Nanobody swaps against a 3-hydroxyacyl-ACP dehydratase

The starting design is a nanobody that rests its three CDR loops and one framework face against the target, a 3-hydroxyacyl-ACP dehydratase from a Cyclobacteriaceae bacterium. All structures and binding effects here are computed, so experiments might tell a different story.

Target sequence: MTAIENLIPQRAPMIMIDDLVVASADKAVTKYRVKKNNVFLTDNGYFNESGLVENIAQTAAAQAGYMAHVNGISPAVGFIAAINALEVYDLPCVNSTVETTVTVTNRVFDVVIIEGTVEQNEKLLCRCKMKIFIKPG

Starting nanobody: EVQLVESGGGLVQAGGSLRLSCAASGSISDVYNSGWYRQAPGKQRVVVASIIIGGYTVYSNSVKGRFTISRDNAKNTVYLQMNSLKPEDTAVYYCWLLTIGGKYYWGQGTQVTVSS

A model of the two together, with the target as the first chain:
């Protein structure tokens, strides 16, 4: 069992992150090697835009799961209310590794605004903003 | 439990059209990512089209310009309009819905057969 399965509710085949390598209240970084059997692969072997969005969403979920764990509380349920400013510049190939950064840019009551970026070899592949509503458990 | 039901598949001649539907059998939470993949016999599954919250649509190159994905948010129903069908589009088509809280749903598939 990977550490990721302890931090997010998603399971195979919907796991889009491998490792949580940085986690704090304001930032998280994950790594993911695009798997050959990934459900978001195009017929020419690229991890598509839907997959990139899910990778960012799961990085945010992993951050929240980790912070709940270290604070000794139950994870709250996050509700993605909006995805804004989605810009995709390139898609990663199967078997390549991406690094995803989620940064919390604003926090007001039960709303969290994050910015997510996906990079590979210092090249920006994708960015977006997500508005997440936190429901009490 | 909630299941997705795909419908609209069938046999059609090349150049024809089909419209697939994917609906949940019960109540589900808000969907933020949904779409269709297909699998032909002996082949790996491949994504065909997806739609993300806010109406952002993505198509694989092999169907771009021929297929259109759409969604009725009130009914949590996803549609795939398939025009200018080719024999290589022959496959079982599956839909998926990803909801808040990390829940996801898959359908049982609907067969599409395109005769030459």
């Amino acid at each position: 069992m990977t550490a990721i399965e302890n931090l997010i509710p998603q399971r195979a085949p919907m796991i889009m992150i491998d490792d949580l390598v940085v986690a704090s209240a304001d930032k998280a970084v994950t790594k993911y090697r695009v798997k050959k059997n990934n459900v978001f692969l195009t017929d020419n072997g690229y991890f598509n835009e839907s997959g990139l969005v899910e990778n960012i969403a799961q990085t945010a979920a992993a951050q929240a799961g980790y912070m709940a764990h270290v604070n000794g509380i139950s994870p709250a349920v996050g509700f993605i209310a909006a995805i804004n400013a989605l810009e995709v510049y390139d898609l990663p190939c199967v078997n390549s590794t991406v690094e995803t950064t989620v940064t919390v840019t604003n926090r007001v009551f039960d709303v969290v605004i994050i910015e997510g970026t996906v990079e590979q070899n210092e090249k920006l592949l994708c960015r977006c903003k997500m508005k997440i509503f936190i429901k009490p458990g | 439990e909630v299941q997705l039901v795909e419908s609209g598949g069938g046999l059609v001649q090349a150049g024809g059209s089909l419209r697939l539907s994917c609906a949940a059998s019960g109540s589900i939470s808000d969907v933020y990512n949904s779409g269709w993949y297909r699998q032909a016999p002996g082949k790996q599954r491949v994504v065909v089209a997806s739609i993300i919250i806010g109406g952002y649509t993505v198509y694989s190159n092999s169907v771009k310009g021929r297929f259109t994905i759409s969604r009725d948010n009130a009914k949590n129903t996803v549609y795939l309009q398939m025009n200018s069908l080719k024999p290589e589009d022959t496959a079982v088509y599956y839909c998926w819905l990803l909801t808040i809280g990390g829940k996801y749903y898959w359908g049982q598939g609907t067969q599409v057969t395109v005769s030459s």

Numbering is sequential along each chain and follows no antibody scheme. Residues belong to the nanobody unless assigned to the target. Framework Val47 lies along the target loop from Phe40 to Thr42, while the CDRs cover the target's helix around Ser50 and Glu54 and its strand from Phe79 to Ile83. Each trial is compared with the parent sequence, the best design up to that point.

1. Ser50 in CDR2 hydrogen-bonds to the target's own Ser50, and Tyr56 rests on target Leu86. What happens on swapping serine 50 to phenylalanine and tyrosine 56 to tryptophan? Result: The variant ranks far worse, with no reliable binding geometry. The larger rings may crowd the interface, though either swap could be responsible.

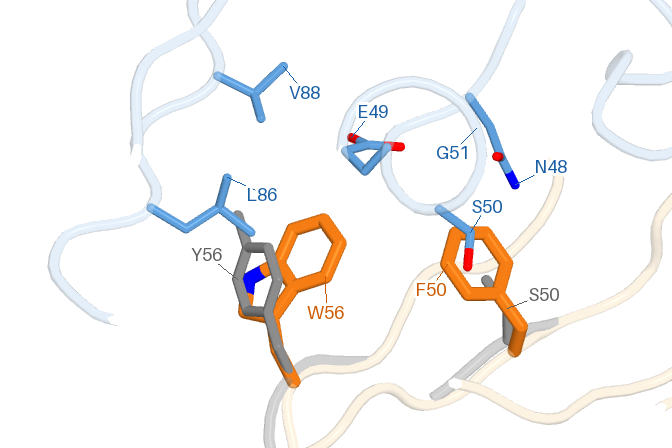
Serine 50 to phenylalanine and tyrosine 56 to tryptophan, overlaid on the parent pose, with old side chains gray, new ones orange and target residues, including Ser50 and Leu86, blue. Dashes in these pictures mark polar contacts in a single prediction; only those that persist from model to model count as bonds in the text.

2. Asp30 in CDR1 touches target Phe79. What does swapping aspartate 30 to serine do? Result: The rank is essentially unchanged, and the parent sequence stays. Ser30 makes no lasting contact, which suggests that aspartate gains little from touching the ring.

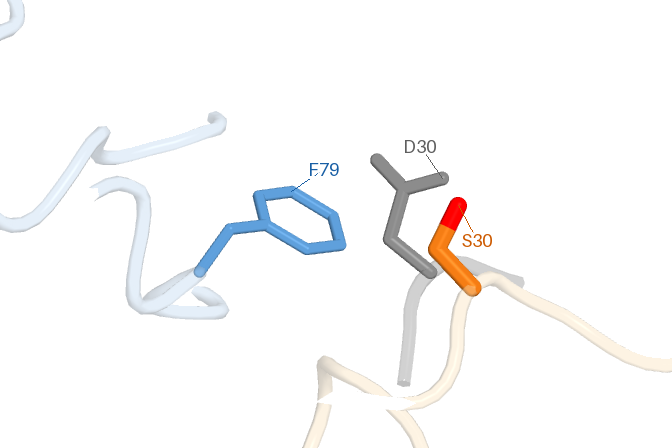
Aspartate 30 to serine, beside target Phe79.

3. Asn33 in CDR1 hydrogen-bonds to the backbone and side chain of target Ser50. How does asparagine 33 to aspartate fare? Result: It ranks far worse, and the nanobody cannot be placed with confidence. Aspartate lacks the amide's hydrogen-bond donor, and its charge may be repelled by nearby target Glu54.

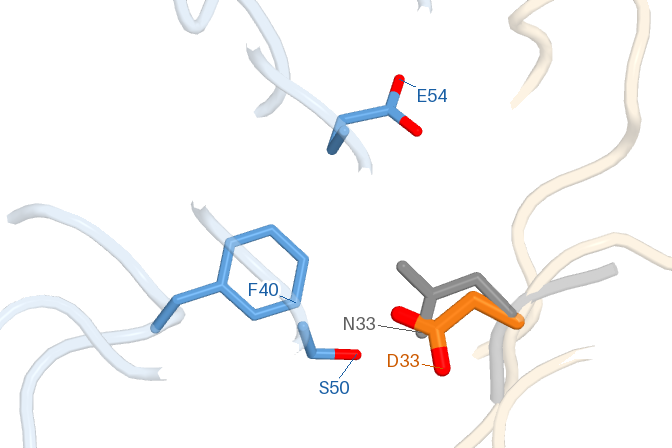
Asparagine 33 to aspartate, overlaid on the parent pose near target Phe40, Ser50 and Glu54.

4. In CDR3, Leu98 lies against target Met14 and Glu54, and Ile100 against target Phe79. What follows from leucine 98 to arginine with isoleucine 100 to threonine? Result: The pair is predicted to stabilize the complex and joins the parent sequence. Arg98 forms a salt bridge with target Glu54. Thr100 touches target Phe79 and Ile80, making a backbone-to-backbone hydrogen bond with the latter, and the Gly102 backbone bonds to target Gln10. Asn33 loses its bond to the target backbone. Charge pairing and a better-seated loop may both help, but their shares cannot be separated.

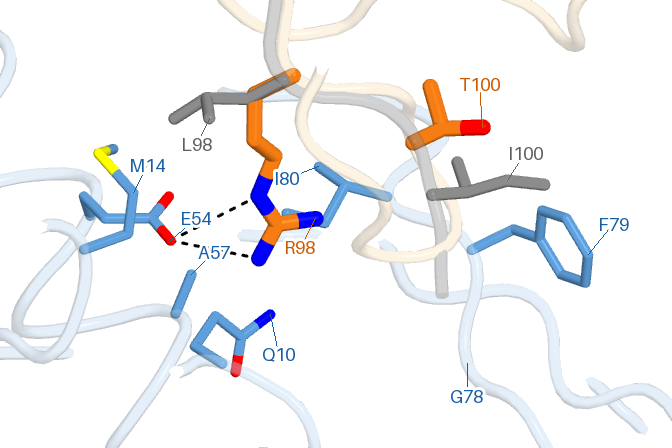
Leucine 98 to arginine and isoleucine 100 to threonine, with target Met14, Glu54, Phe79 and Ile80.

5. Val58 in CDR2 touches target Asn48 and Glu49, while Thr100 sits on target Phe79 and Ile80. What comes of valine 58 to arginine plus threonine 100 to valine? Result: This variant ranks worse. Arg58 gains a salt bridge with target Glu49, and Val100 keeps the backbone bond to target Ile80 but loses its packing there. The new charge pair may not repay the cost of shedding water, or the lost packing may matter more.

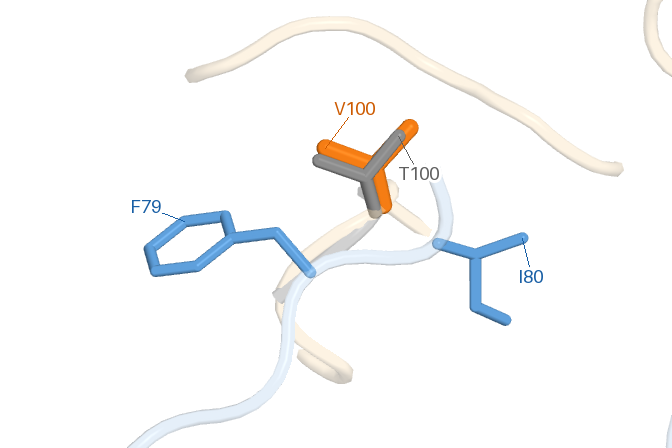
Threonine 100 to valine, beside target Phe79 and Ile80.

6. Ile52 in CDR2 contacts target Ser50, and Arg98 pairs with target Glu54. What is the effect of isoleucine 52 to threonine with arginine 98 to tryptophan? Result: The design ranks far worse and has no dependable pose. A rigid indole may not fit where flexible arginine does, although the swap at 52 could also contribute.

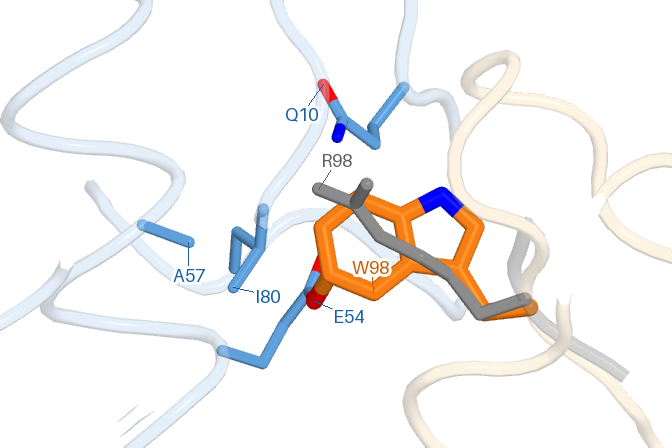
Arginine 98 to tryptophan, among target Gln10, Glu54, Ala57 and Ile80.

7. What about arginine 98 to tyrosine alone, replacing the salt-bridge partner of target Glu54? Result: It ranks far worse, and no trustworthy arrangement emerges. Since leucine sits here in the starting complex, the ring's bulk is a likelier cause than the missing charge alone.

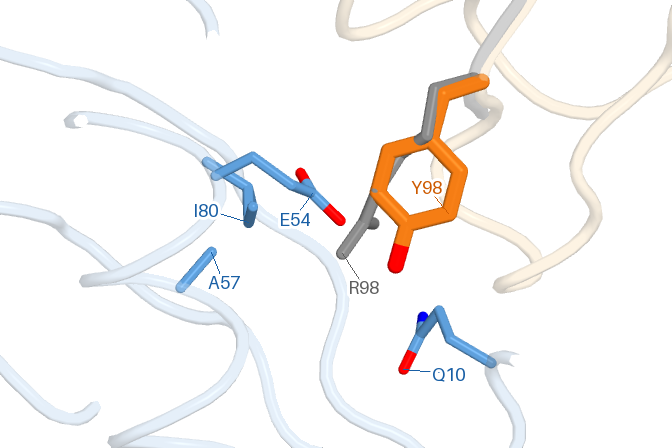
Arginine 98 to tyrosine, overlaid on the parent pose near target Gln10, Glu54, Ala57 and Ile80.

8. Thr100 lies on target Phe79 and Ile80, and Gly101 only grazes target Gly78 and Phe79. How do threonine 100 to serine and glycine 101 to proline fare together? Result: They are predicted to destabilize the complex. Both new residues touch target Phe79, and Ser100 hydrogen-bonds to the backbone of target Ile80 without packing against that residue. Tyr32 also loses contact with target Val53 and Ile83. The missing methyl group or proline's restricted backbone may shift how the loops sit.

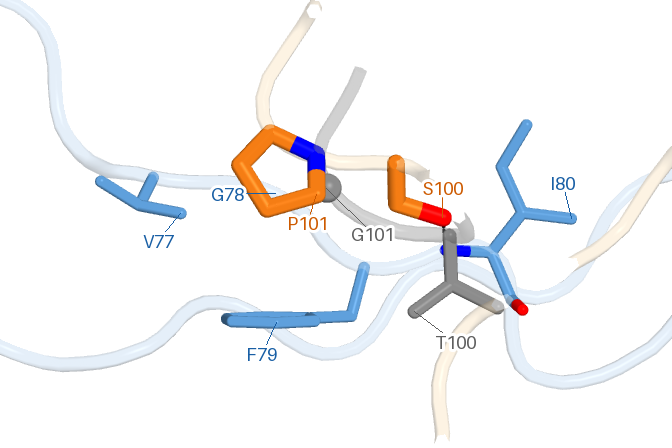
Threonine 100 to serine and glycine 101 to proline, along target Val77 to Ile80.

9. Thr100 both packs against the target strand and bonds to its backbone. What does threonine 100 to leucine do by itself? Result: It is predicted to destabilize the complex greatly. Leu100 still touches target Phe79 but loses both the packing and the backbone bond with target Ile80. The longer side chain probably holds the two backbones apart.

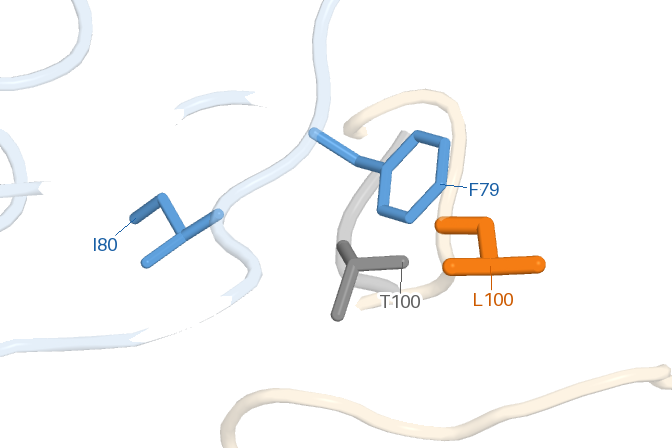
Threonine 100 to leucine, beside target Phe79 and Ile80.

10. Asn33 now only brushes target Phe40 and Ser50, while Tyr104 in CDR3 touches target Gln10 and Met14 and hydrogen-bonds to target Glu54. What happens with asparagine 33 to methionine and tyrosine 104 to phenylalanine? Result: The design ranks far better, and both swaps are kept. Met33 settles against target Ser50, and Phe104 against target Gln10, Met14 and Glu54. Methionine plausibly fills loosely occupied space, and the tyrosine hydroxyl appears dispensable, but this trial isolates neither effect.

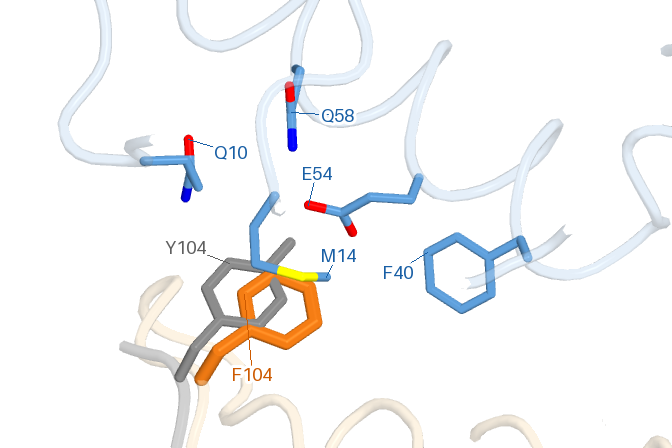
Tyrosine 104 to phenylalanine, among target Gln10, Met14, Phe40 and Glu54.

11. Arg98 retains its salt bridge to target Glu54 in the new parent sequence. How does arginine 98 to valine compare? Result: It ranks about the same, so arginine stays. Val98 scarcely reaches target Glu54, suggesting that the salt bridge brings little net benefit, at least in this background.

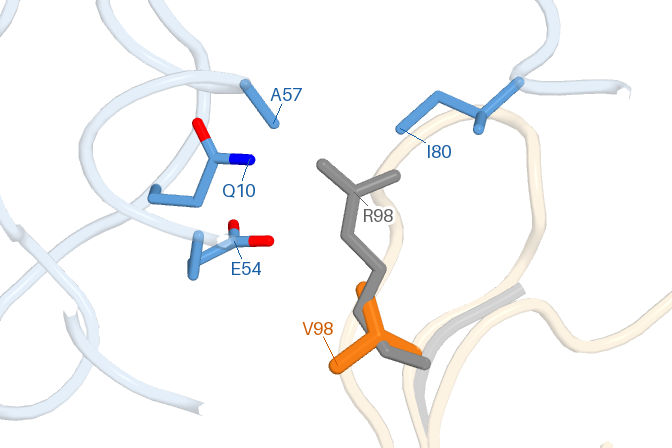
Arginine 98 to valine, among target Gln10, Glu54, Ala57 and Ile80.

12. Met33 rests on target Ser50. What follows from methionine 33 to threonine? Result: The swap is predicted to destabilize the complex severely. Thr33 has no persistent target contact, Tyr32 loses its hydrogen bond to target Glu54, and Thr100 comes off target Phe79. A short, branched side chain apparently cannot span the gap that methionine fills.

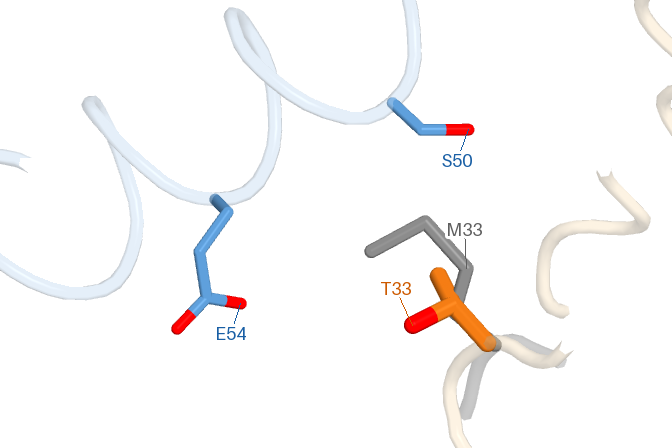
Methionine 33 to threonine, near target Ser50 and Glu54.

13. Ile52 now makes only glancing contact with target Ser50, Val53 and Ile83. What does isoleucine 52 to tyrosine bring? Result: The variant ranks far worse, without a reliable placement on the target. Light contact need not mean spare room, and the ring is probably too large for this space.

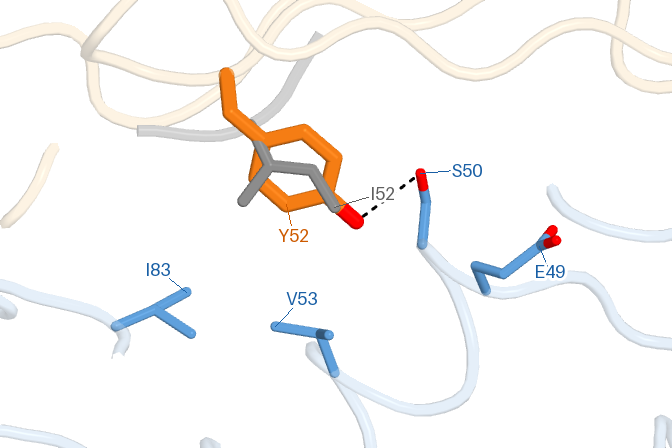
Isoleucine 52 to tyrosine, near target Glu49, Ser50, Val53 and Ile83.

14. Val58 lies against target Glu49. How does valine 58 to phenylalanine fare? Result: It is predicted to stabilize the complex and is carried forward. Phe58 keeps that contact and also reaches target Leu86, while Val47, Ile52 and Ile53 gain contacts with target Asn48, Val53 and Ala82, respectively. The ring likely covers nonpolar surface beyond valine's reach.

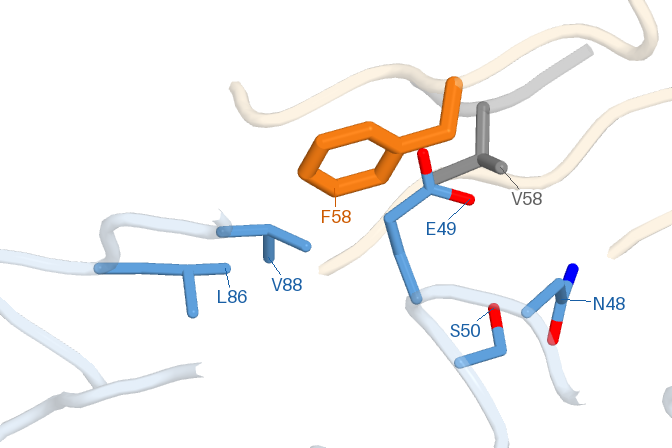
Valine 58 to phenylalanine, with target Asn48, Glu49, Leu86 and Val88.

15. Tyr32 in CDR1 hydrogen-bonds to target Glu54 and leans on target Ile80 and Ile83. What is the effect of tyrosine 32 to phenylalanine? Result: It ranks better and is kept. Phe32 gives up the hydrogen bond and nestles among target Val53, Ile80 and Ile83, though Ile53 and Phe104 lose contact with target Ile83 and Gln10, respectively. This largely hydrophobic patch probably suits a ring with no hydroxyl to bury.

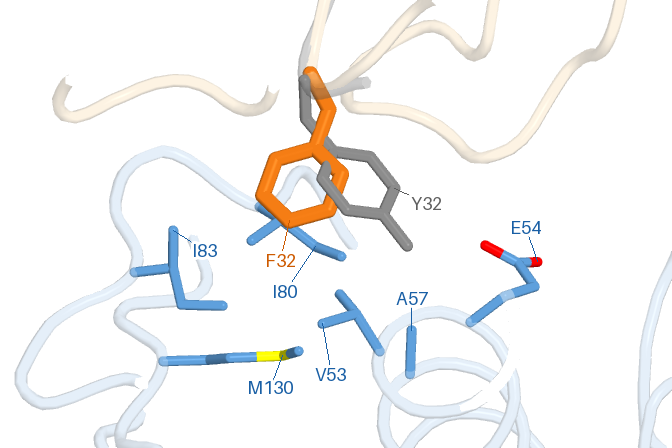
Tyrosine 32 to phenylalanine, among target Val53, Glu54, Ile80 and Ile83.

The best design carries Phe32, Met33, Phe58, Arg98, Thr100 and Phe104. It ranks far better than the start, and its interface is predicted with confidence.

Final nanobody: EVQLVESGGGLVQAGGSLRLSCAASGSISDVFMSGWYRQAPGKQRVVVASIIIGGYTFYSNSVKGRFTISRDNAKNTVYLQMNSLKPEDTAVYYCWLRTTGGKFYWGQGTQVTVSS

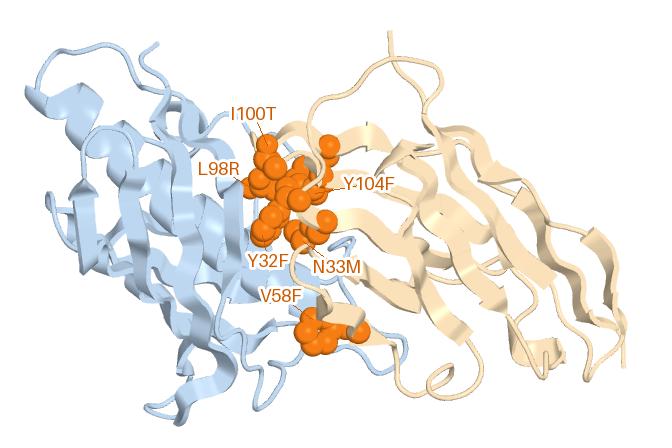
The final complex, with the target pale blue, the nanobody pale orange and side chains that differ from the start as orange spheres.

Against this target, the predictions favor well-fitted nonpolar side chains around its helix and neighboring strand. That means phenylalanine at 32 for target Val53, Ile80 and Ile83, a long, flexible methionine at 33 over target Ser50, and phenylalanine at 58 reaching target Leu86. Phenylalanine at 104, against target Met14, is favored together with Met33. At 100, threonine appears to combine packing with a backbone bond to target Ile80. Position 98 accepts arginine or valine, so its salt bridge looks optional. Val47, Ser62, Trp96 and Trp106 contact target loops in both the starting and final models, but no trial tests them.

The predictions disfavor large aromatics at 98, tyrosine at 52, aspartate or threonine at 33, leucine at 100, and enlarging 50 and 56 together. Overall, they appear to reward matching each side chain to its space more than adding side-chain hydrogen bonds or salt bridges.